# Reshaping a minibinder for a DUF5071 protein

The target is a DUF5071 domain-containing protein from Bacillaceae.

Target sequence: MEHLNNFLPKDKFDIEAVEKIKGLSRAEIISLLPKLLEWIQDINWVIAPKIAELLLEYPNEIIPHIRKVFENEDDIWKFWCLDVLVKHLPSVSR

Starting binder: QELPPLSPEEQRAARERIKRLASEAARRGSGMPKLFARAIVEVVDANDSLADEDLRLLLKEAQSVAQGKFRSSSERRRKRAEQ

Predicted structure:
Amino acid sequence: MEHLNNFLPKDKFDIEAVEKIKGLSRAEIISLLPKLLEWIQDINWVIAPKIAELLLEYPNEIIPHIRKVFENEDDIWKFWCLDVLVKHLPSVSR
Amino acid sequence: QELPPLSPEEQRAARERIKRLASEAARRGSGMPKLFARAIVEVVDANDSLADEDLRLLLKEAQSVAQGKFRSSSERRRKRAEQ
Repeated sequence: MEHLNNFLPKDKFDIEAVEKIKGLSRAEIISLLPKLLEWIQDINWVIAPKIAELLLEYPNEIIPHIRKVFENEDDIWKFWCLDVLVKHLPSVSR
Repeated sequence: QELPPLSPEEQRAARERIKRLASEAARRGSGMPKLFARAIVEVVDANDSLADEDLRLLLKEAQSVAQGKFRSSSERRRKRAEQ
């Protein structure tokens, strides 16, 4: 896990990190999902739409993490999770 | 904390209550609260069935937005915007 955290984006402009994460194994990407979901807090950040596209490749795996967002007191984060993730999930995934 | 399962009748009632509360909030609201309320309705309408946990979660959110609550502050988001 420690080595995988080095692949996380360093800031809201780090598009290269998103592309490097795509080269990781499925298990490695799945371990990063909760940290990647934090970038959905503001879809106006440059990397956020790219991260949303990546997260949608793991529709069943992101659901528990989205539920944890809803334990948070950040309703903007909740809205973006619904708008760019949940509404695009397959109906059986939920 | 373990909650009892919802009966099919309770599930139908929860779905209807979520839609009623969120639709009213969307009609009365503007900006992000309106969009959030609309998104809640869309999730319920797009899914023929939802897990009990998700129904309870969406009902809580619909109740909150119907009461005029919308919490837009986050220390984590603020710090990332400054990077």

All structures and binding effects described here are computed, and none is measured.

## 1. R77Q

Q: What does R77Q, in the binder's fourth helix, do?

A: It is predicted to diminish binding. Arginine lies against the target's Q41, W45 and I76 and forms a salt bridge with its D74, whereas glutamine holds no lasting contact. Nearby binder residues also let go of target W39 and K12. The position probably needs arginine's reach and charge, and the starting design stays.

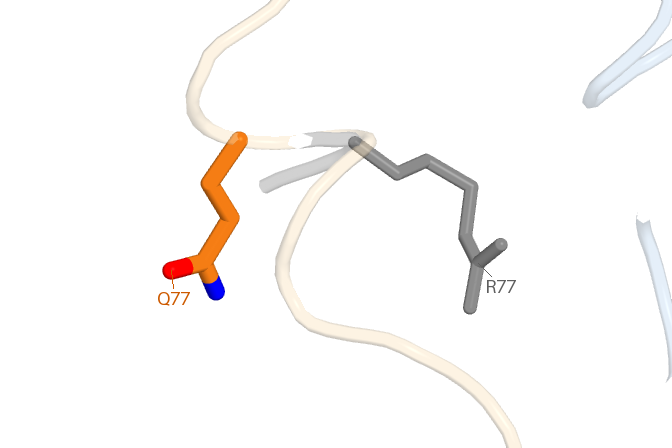
R77Q, with the old binder overlaid on the new pose, the old side chain gray and the new one orange; target residues, blue in these close-ups, are too distant to appear. Here and below, any dashes link polar atoms that lie close in one sampled model; the text goes by what most predictions agree on, which may be fewer bonds.

## 2. F36L

Q: How does F36L fare in the binder's second helix?

A: Computed binding goes down sharply. Phenylalanine nestles among the target's F70, K78, F79 and L82. Leucine keeps only F79 of these and meets D75, suggesting that a shorter, branched side chain fills the hydrophobic site poorly.

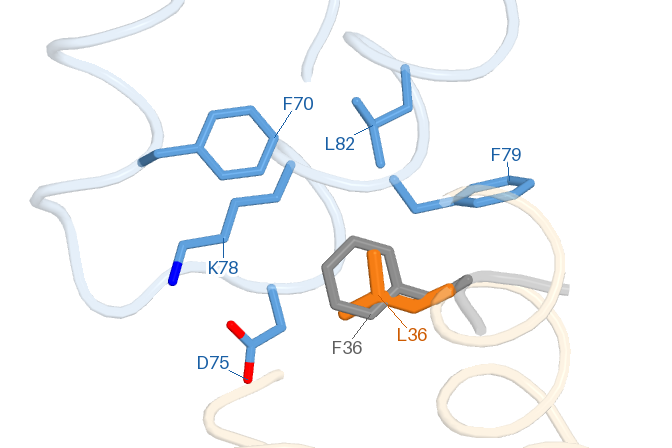
F36L beside target F70, D75, K78, F79 and L82.

## 3. F70Q

Q: What follows from F70Q, in the loop before the binder's fourth helix?

A: This substitution is predicted to diminish binding greatly. The ring rests on target D75 and I76, while glutamine finds no stable partner. Binder R77 and R80 also lose their salt bridges to target D74 and E38, so the ring may help position the following helix.

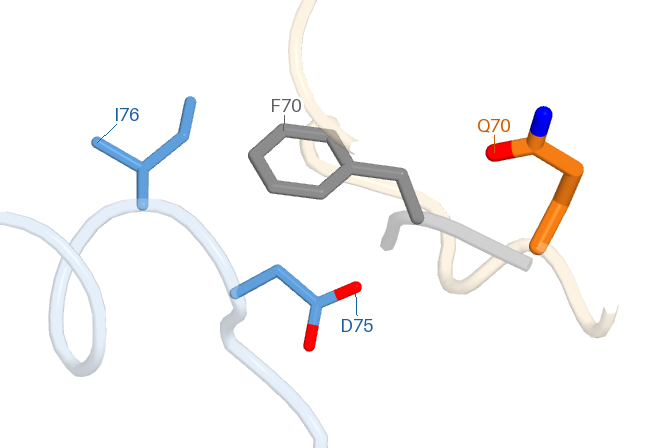
F70Q with target D75 and I76.

## 4. F36H

Q: What happens with F36H in the binder?

A: Computed binding goes down steeply. Histidine touches target D75 and F79 but gives up F70, K78 and L82, and new contacts from the binder's loop to target E73 and D74 do not compensate. Its ring is probably too small and polar for this site.

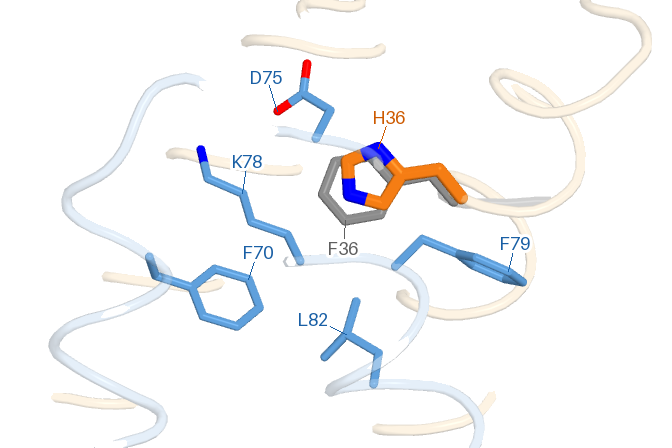
F36H amid target F70, D75, K78, F79 and L82.

## 5. N47H

Q: What is the effect of N47H, just after the binder's second helix?

A: It is predicted to boost binding. Asparagine contacts only target R94, with which it forms a hydrogen bond. Histidine instead bonds to the backbone of target V86 and leans on L89 as well as R94. Binder V43 also reaches target K87, and binder R77 gains a backbone hydrogen bond to target Q41.

A ring that offers both a polar nitrogen and a flat surface seems to suit this edge of the site. The variant becomes the best design so far, and H47 is carried forward.

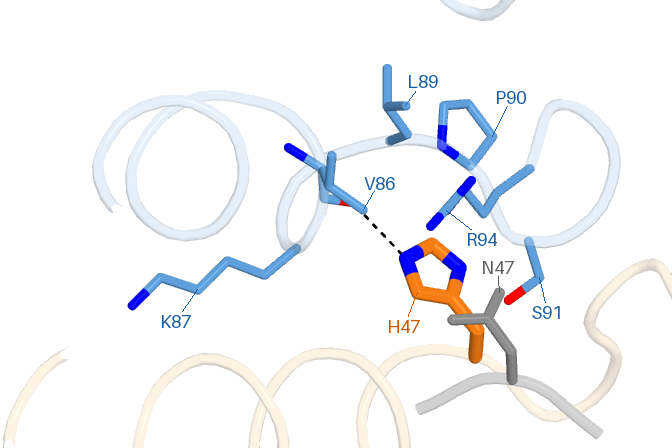
N47H near target V86, K87, L89, P90, S91 and R94.

## 6. F36R

Q: How does the binder respond to F36R?

A: Computed binding goes down by a wide margin. Arginine keeps target F79 and forms a salt bridge with D75, but it stops packing against K78 and L82 and brings its positive charge near that lysine. The ion pair appears to be a poor trade for hydrophobic packing.

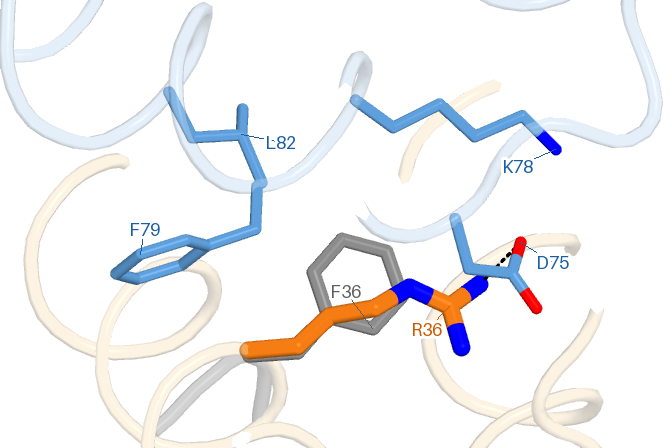
F36R with target D75, K78, F79 and L82.

## 7. L35P

Q: And L35P, one residue earlier in the same binder helix?

A: It is predicted to diminish binding severely. Leucine and proline both touch target F79, so the direct contact explains little. Proline lacks the backbone NH that a helix uses for hydrogen bonding, and it may distort the segment carrying binder F36.

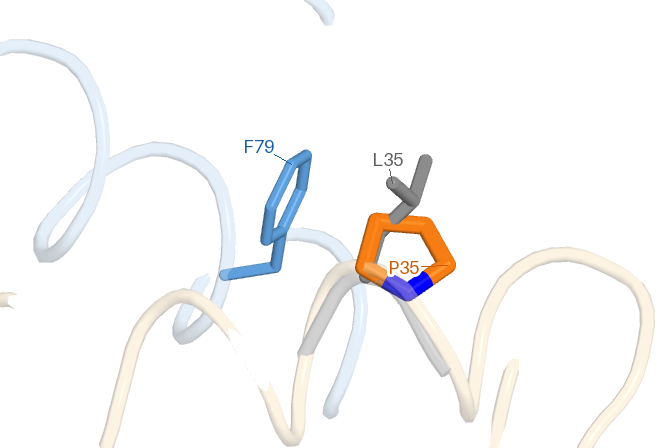
L35P next to target F79.

## 8. F70Y

Q: What does F70Y do in the binder's loop?

A: Computed binding goes down sharply. Tyrosine stays against target D75 but loses I76, and binder R77 loses its backbone bond to target Q41. The added hydroxyl may keep the ring from settling where phenylalanine does. As with glutamine, a more polar replacement seems to fit poorly.

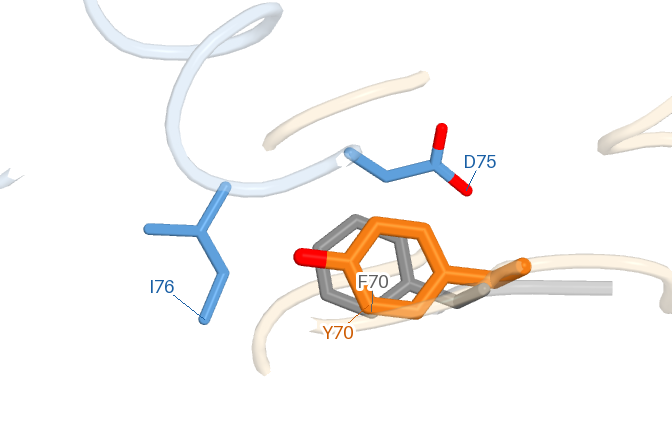
F70Y beside target D75 and I76.

## 9. K69R

Q: What comes of K69R in that same loop?

A: Computed binding is essentially unchanged. Lysine and arginine each only graze target D75, so exchanging these positive side chains has little to act on. The binder keeps K69.

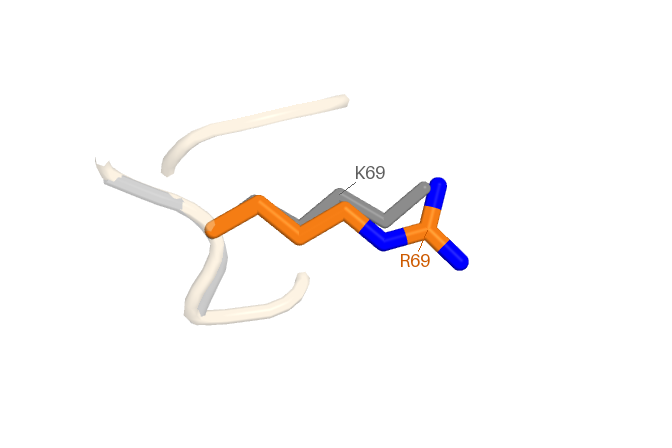
K69R, with no target residue near enough to draw.

## 10. F36M

Q: How does F36M work out for the binder?

A: It is predicted to diminish binding, though less than leucine, histidine or arginine at this position. Methionine keeps phenylalanine's contacts with target K78, F79 and L82. The same partners do not guarantee the same fit, and a flexible chain probably covers them less well than a broad, rigid ring.

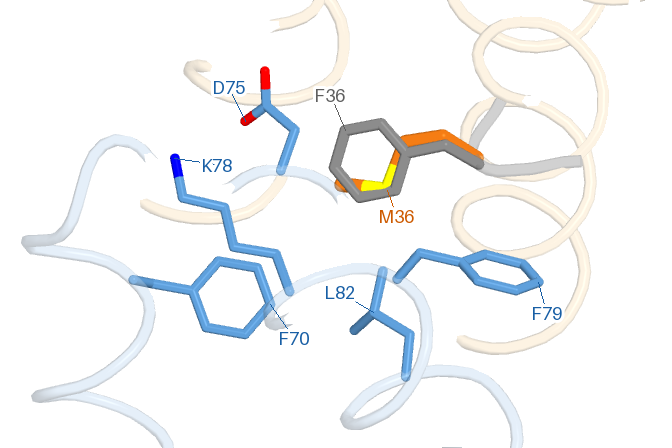
F36M among target F70, D75, K78, F79 and L82.

## 11. S49T

Q: What about S49T, in the loop after the binder's second helix?

A: Computed binding holds about level. Serine brushes target S91 and R94, and threonine brushes only S91. An extra methyl group at the fringe of the interface seems to matter little, and S49 stays.

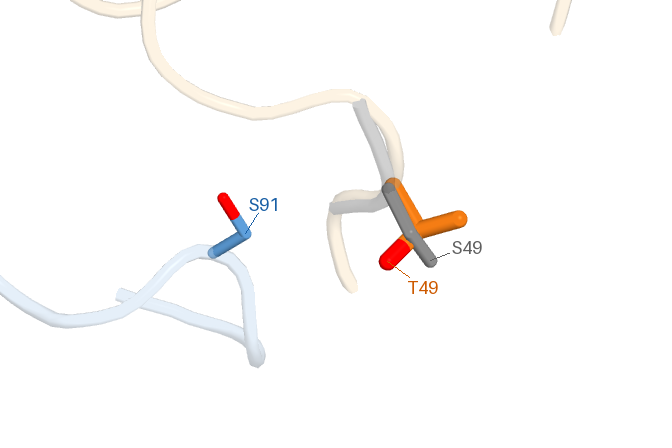
S49T near target S91.

## 12. R71L

Q: What is the result of the binder loop substitution R71L?

A: It is predicted to diminish binding markedly. Arginine lies along target E73 and D75, with its backbone hydrogen-bonded to D75. Leucine retains some of that bonding but loses the packing and the backbone-to-backbone link.

Binder S72 also leaves target I76, and binder R77 leaves target Q41. Although binder R76 gains a salt bridge with target D74, the loop appears to sit less favorably overall.

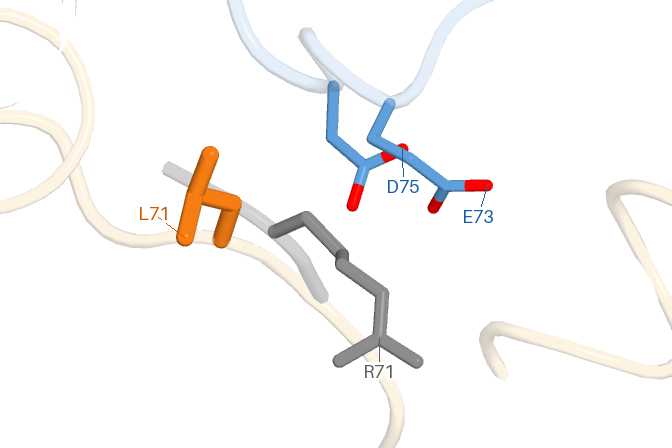
R71L with target E73 and D75.

## 13. R76L

Q: What does R76L change in the binder's fourth helix?

A: Computed binding hardly moves. Arginine touches target E38 and Q41, and leucine keeps only E38. Binder S74 picks up a hydrogen bond to target Q41, and binder Q83 bonds to the backbone of target K12, which may offset the loss. The substitution is not kept.

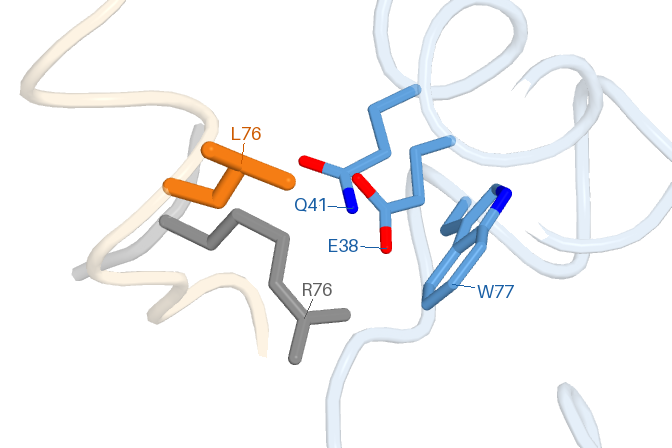
R76L beside target E38, Q41 and W77.

## 14. H47R

Q: How does H47R compare with the best design so far?

A: Predicted binding is about the same. Arginine still rests on target L89 but no longer on R94, and it hydrogen-bonds to the backbone of L89 and S93 instead of V86. Either side chain can therefore combine L89 packing with a bond to the target's backbone, which may be what this position rewards. H47 remains.

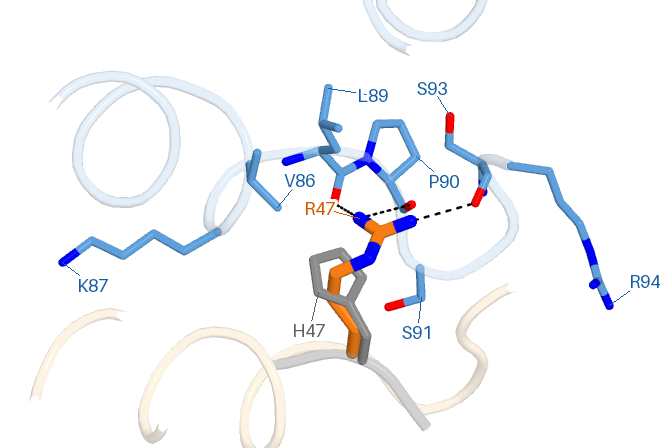
H47R near target V86, K87, L89, P90, S91, S93 and R94.

## 15. F70Q

Q: What does F70Q do now that the binder carries H47?

A: Computed binding again goes down sharply. Glutamine loses the ring's hold on target D75 and I76. Binder R71 also loses its backbone-to-backbone bond with D75, while binder R77 and R80 loosen from target Q41 and W39. This strengthens the inference that the phenylalanine organizes its neighbors.

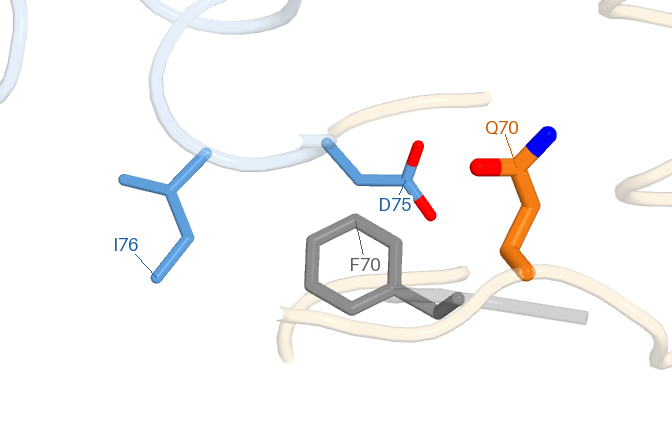
F70Q in the H47 binder, with target D75 and I76.

## 16. F36Y

Q: What is the effect of F36Y on the binder?

A: It is predicted to leave binding much as it is. Tyrosine sits against target K78, F79 and L82 just as phenylalanine does. This site seems to want a large aromatic ring and, unlike binder position 70, tolerates a hydroxyl. With nothing gained, F36 stays.

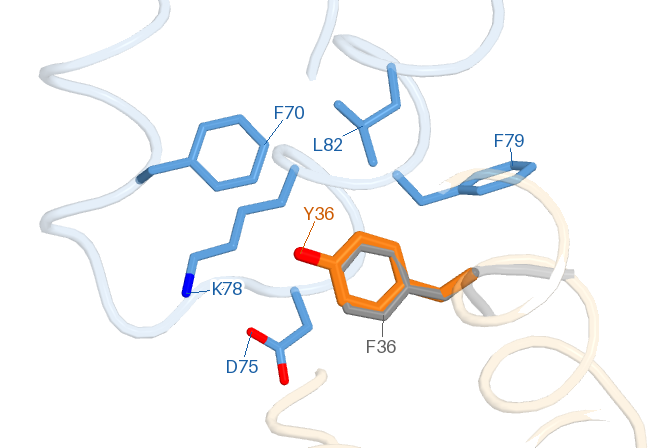
F36Y amid target F70, D75, K78, F79 and L82.

## 17. E61V

Q: How does E61V fare in the binder's third helix?

A: Computed binding goes down. Glutamate touches the target's F70 and K78 and forms a salt bridge with the lysine, despite lying near the negative D75. Valine keeps only the contact with target F70. Losing the pairing with K78 apparently costs more than is saved by removing the repulsion.

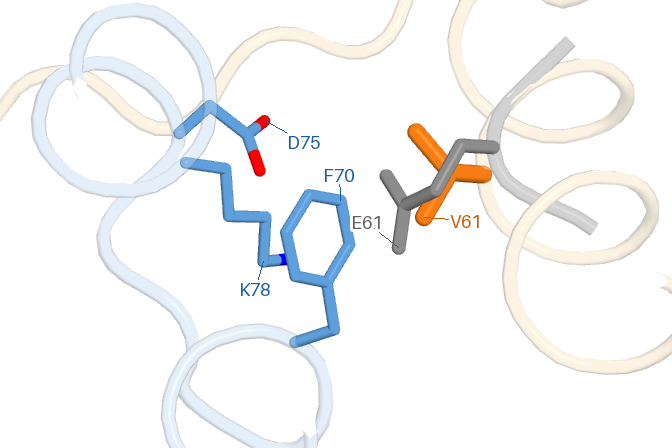
E61V with target F70, D75 and K78.

## 18. R80L

Q: What happens with R80L, near the binder's C-terminus?

A: It is predicted to boost binding. Arginine forms a salt bridge with target E38 and lies against W39 and W45. Leucine gives up the bridge but packs against all of these residues, and binder A81 now reaches W45 too.

The tryptophans likely favor a compact hydrophobic partner, while a salt bridge exposed to water may be worth little. This variant becomes the best design so far, carrying both H47 and L80.

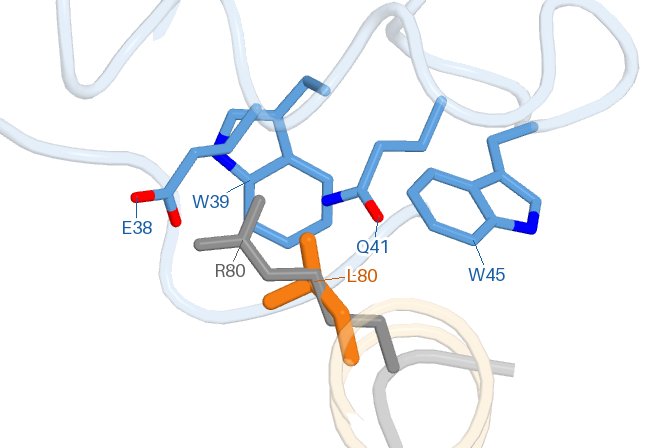
R80L beside target E38, W39, Q41 and W45.

## 19. R71E

Q: What does the charge reversal R71E do in the binder's loop?

A: Computed binding stays about the same. Glutamate loses arginine's packing and salt bridge with target D75, but also ends the repulsion with target K78. It keeps the E73 contact and the backbone hydrogen bonding to D75, including the link that leucine loses. Backbone placement thus seems to matter more here than the sign of the charge. R71 is retained.

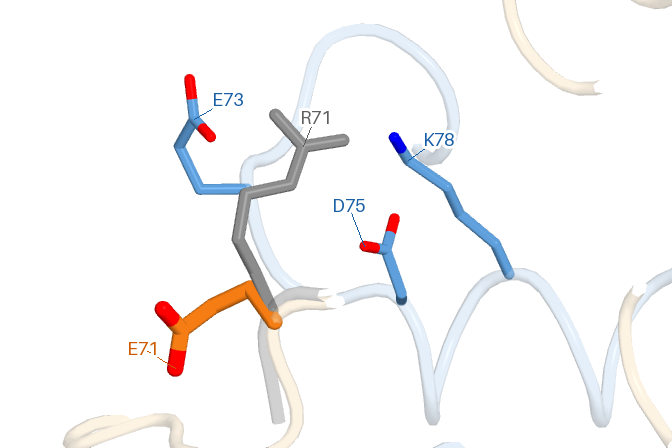
R71E with target E73, D75 and K78.

## The resulting design

The best design overall carries N47H and R80L. It is predicted to bind far better than the start, and its interface is modelled with confidence.

Final binder: QELPPLSPEEQRAARERIKRLASEAARRGSGMPKLFARAIVEVVDAHDSLADEDLRLLLKEAQSVAQGKFRSSSERRRKLAEQ

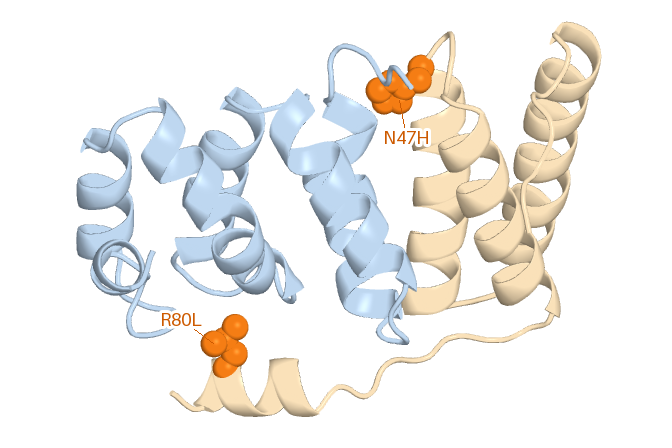
The whole final complex, with the target pale blue, the binder pale orange and the substituted side chains H47 and L80 as orange spheres.

## What this target wants from a binder

The predictions favor a large aromatic side chain, phenylalanine or tyrosine, at binder position 36, facing target K78, F79 and L82. They favor phenylalanine at binder position 70, against target D75 and I76, followed by a residue that keeps the loop's backbone bonded to D75. Arginine and glutamate both serve at position 71.

Charge appears useful at binder R77, which pairs with target D74, and at binder E61, which pairs with target K78. Beside target W39 and W45, the predictions instead prefer leucine at binder position 80. At binder position 47, histidine or arginine can bond to the target's backbone while touching L89. Binder positions 49, 69 and 76 tolerate the substitutions tried.

The changes to avoid in the binder, by these predictions, are smaller or non-aromatic residues at 36, glutamine or tyrosine at 70, leucine at 71, proline at 35, and shorter, uncharged side chains at 61 and 77.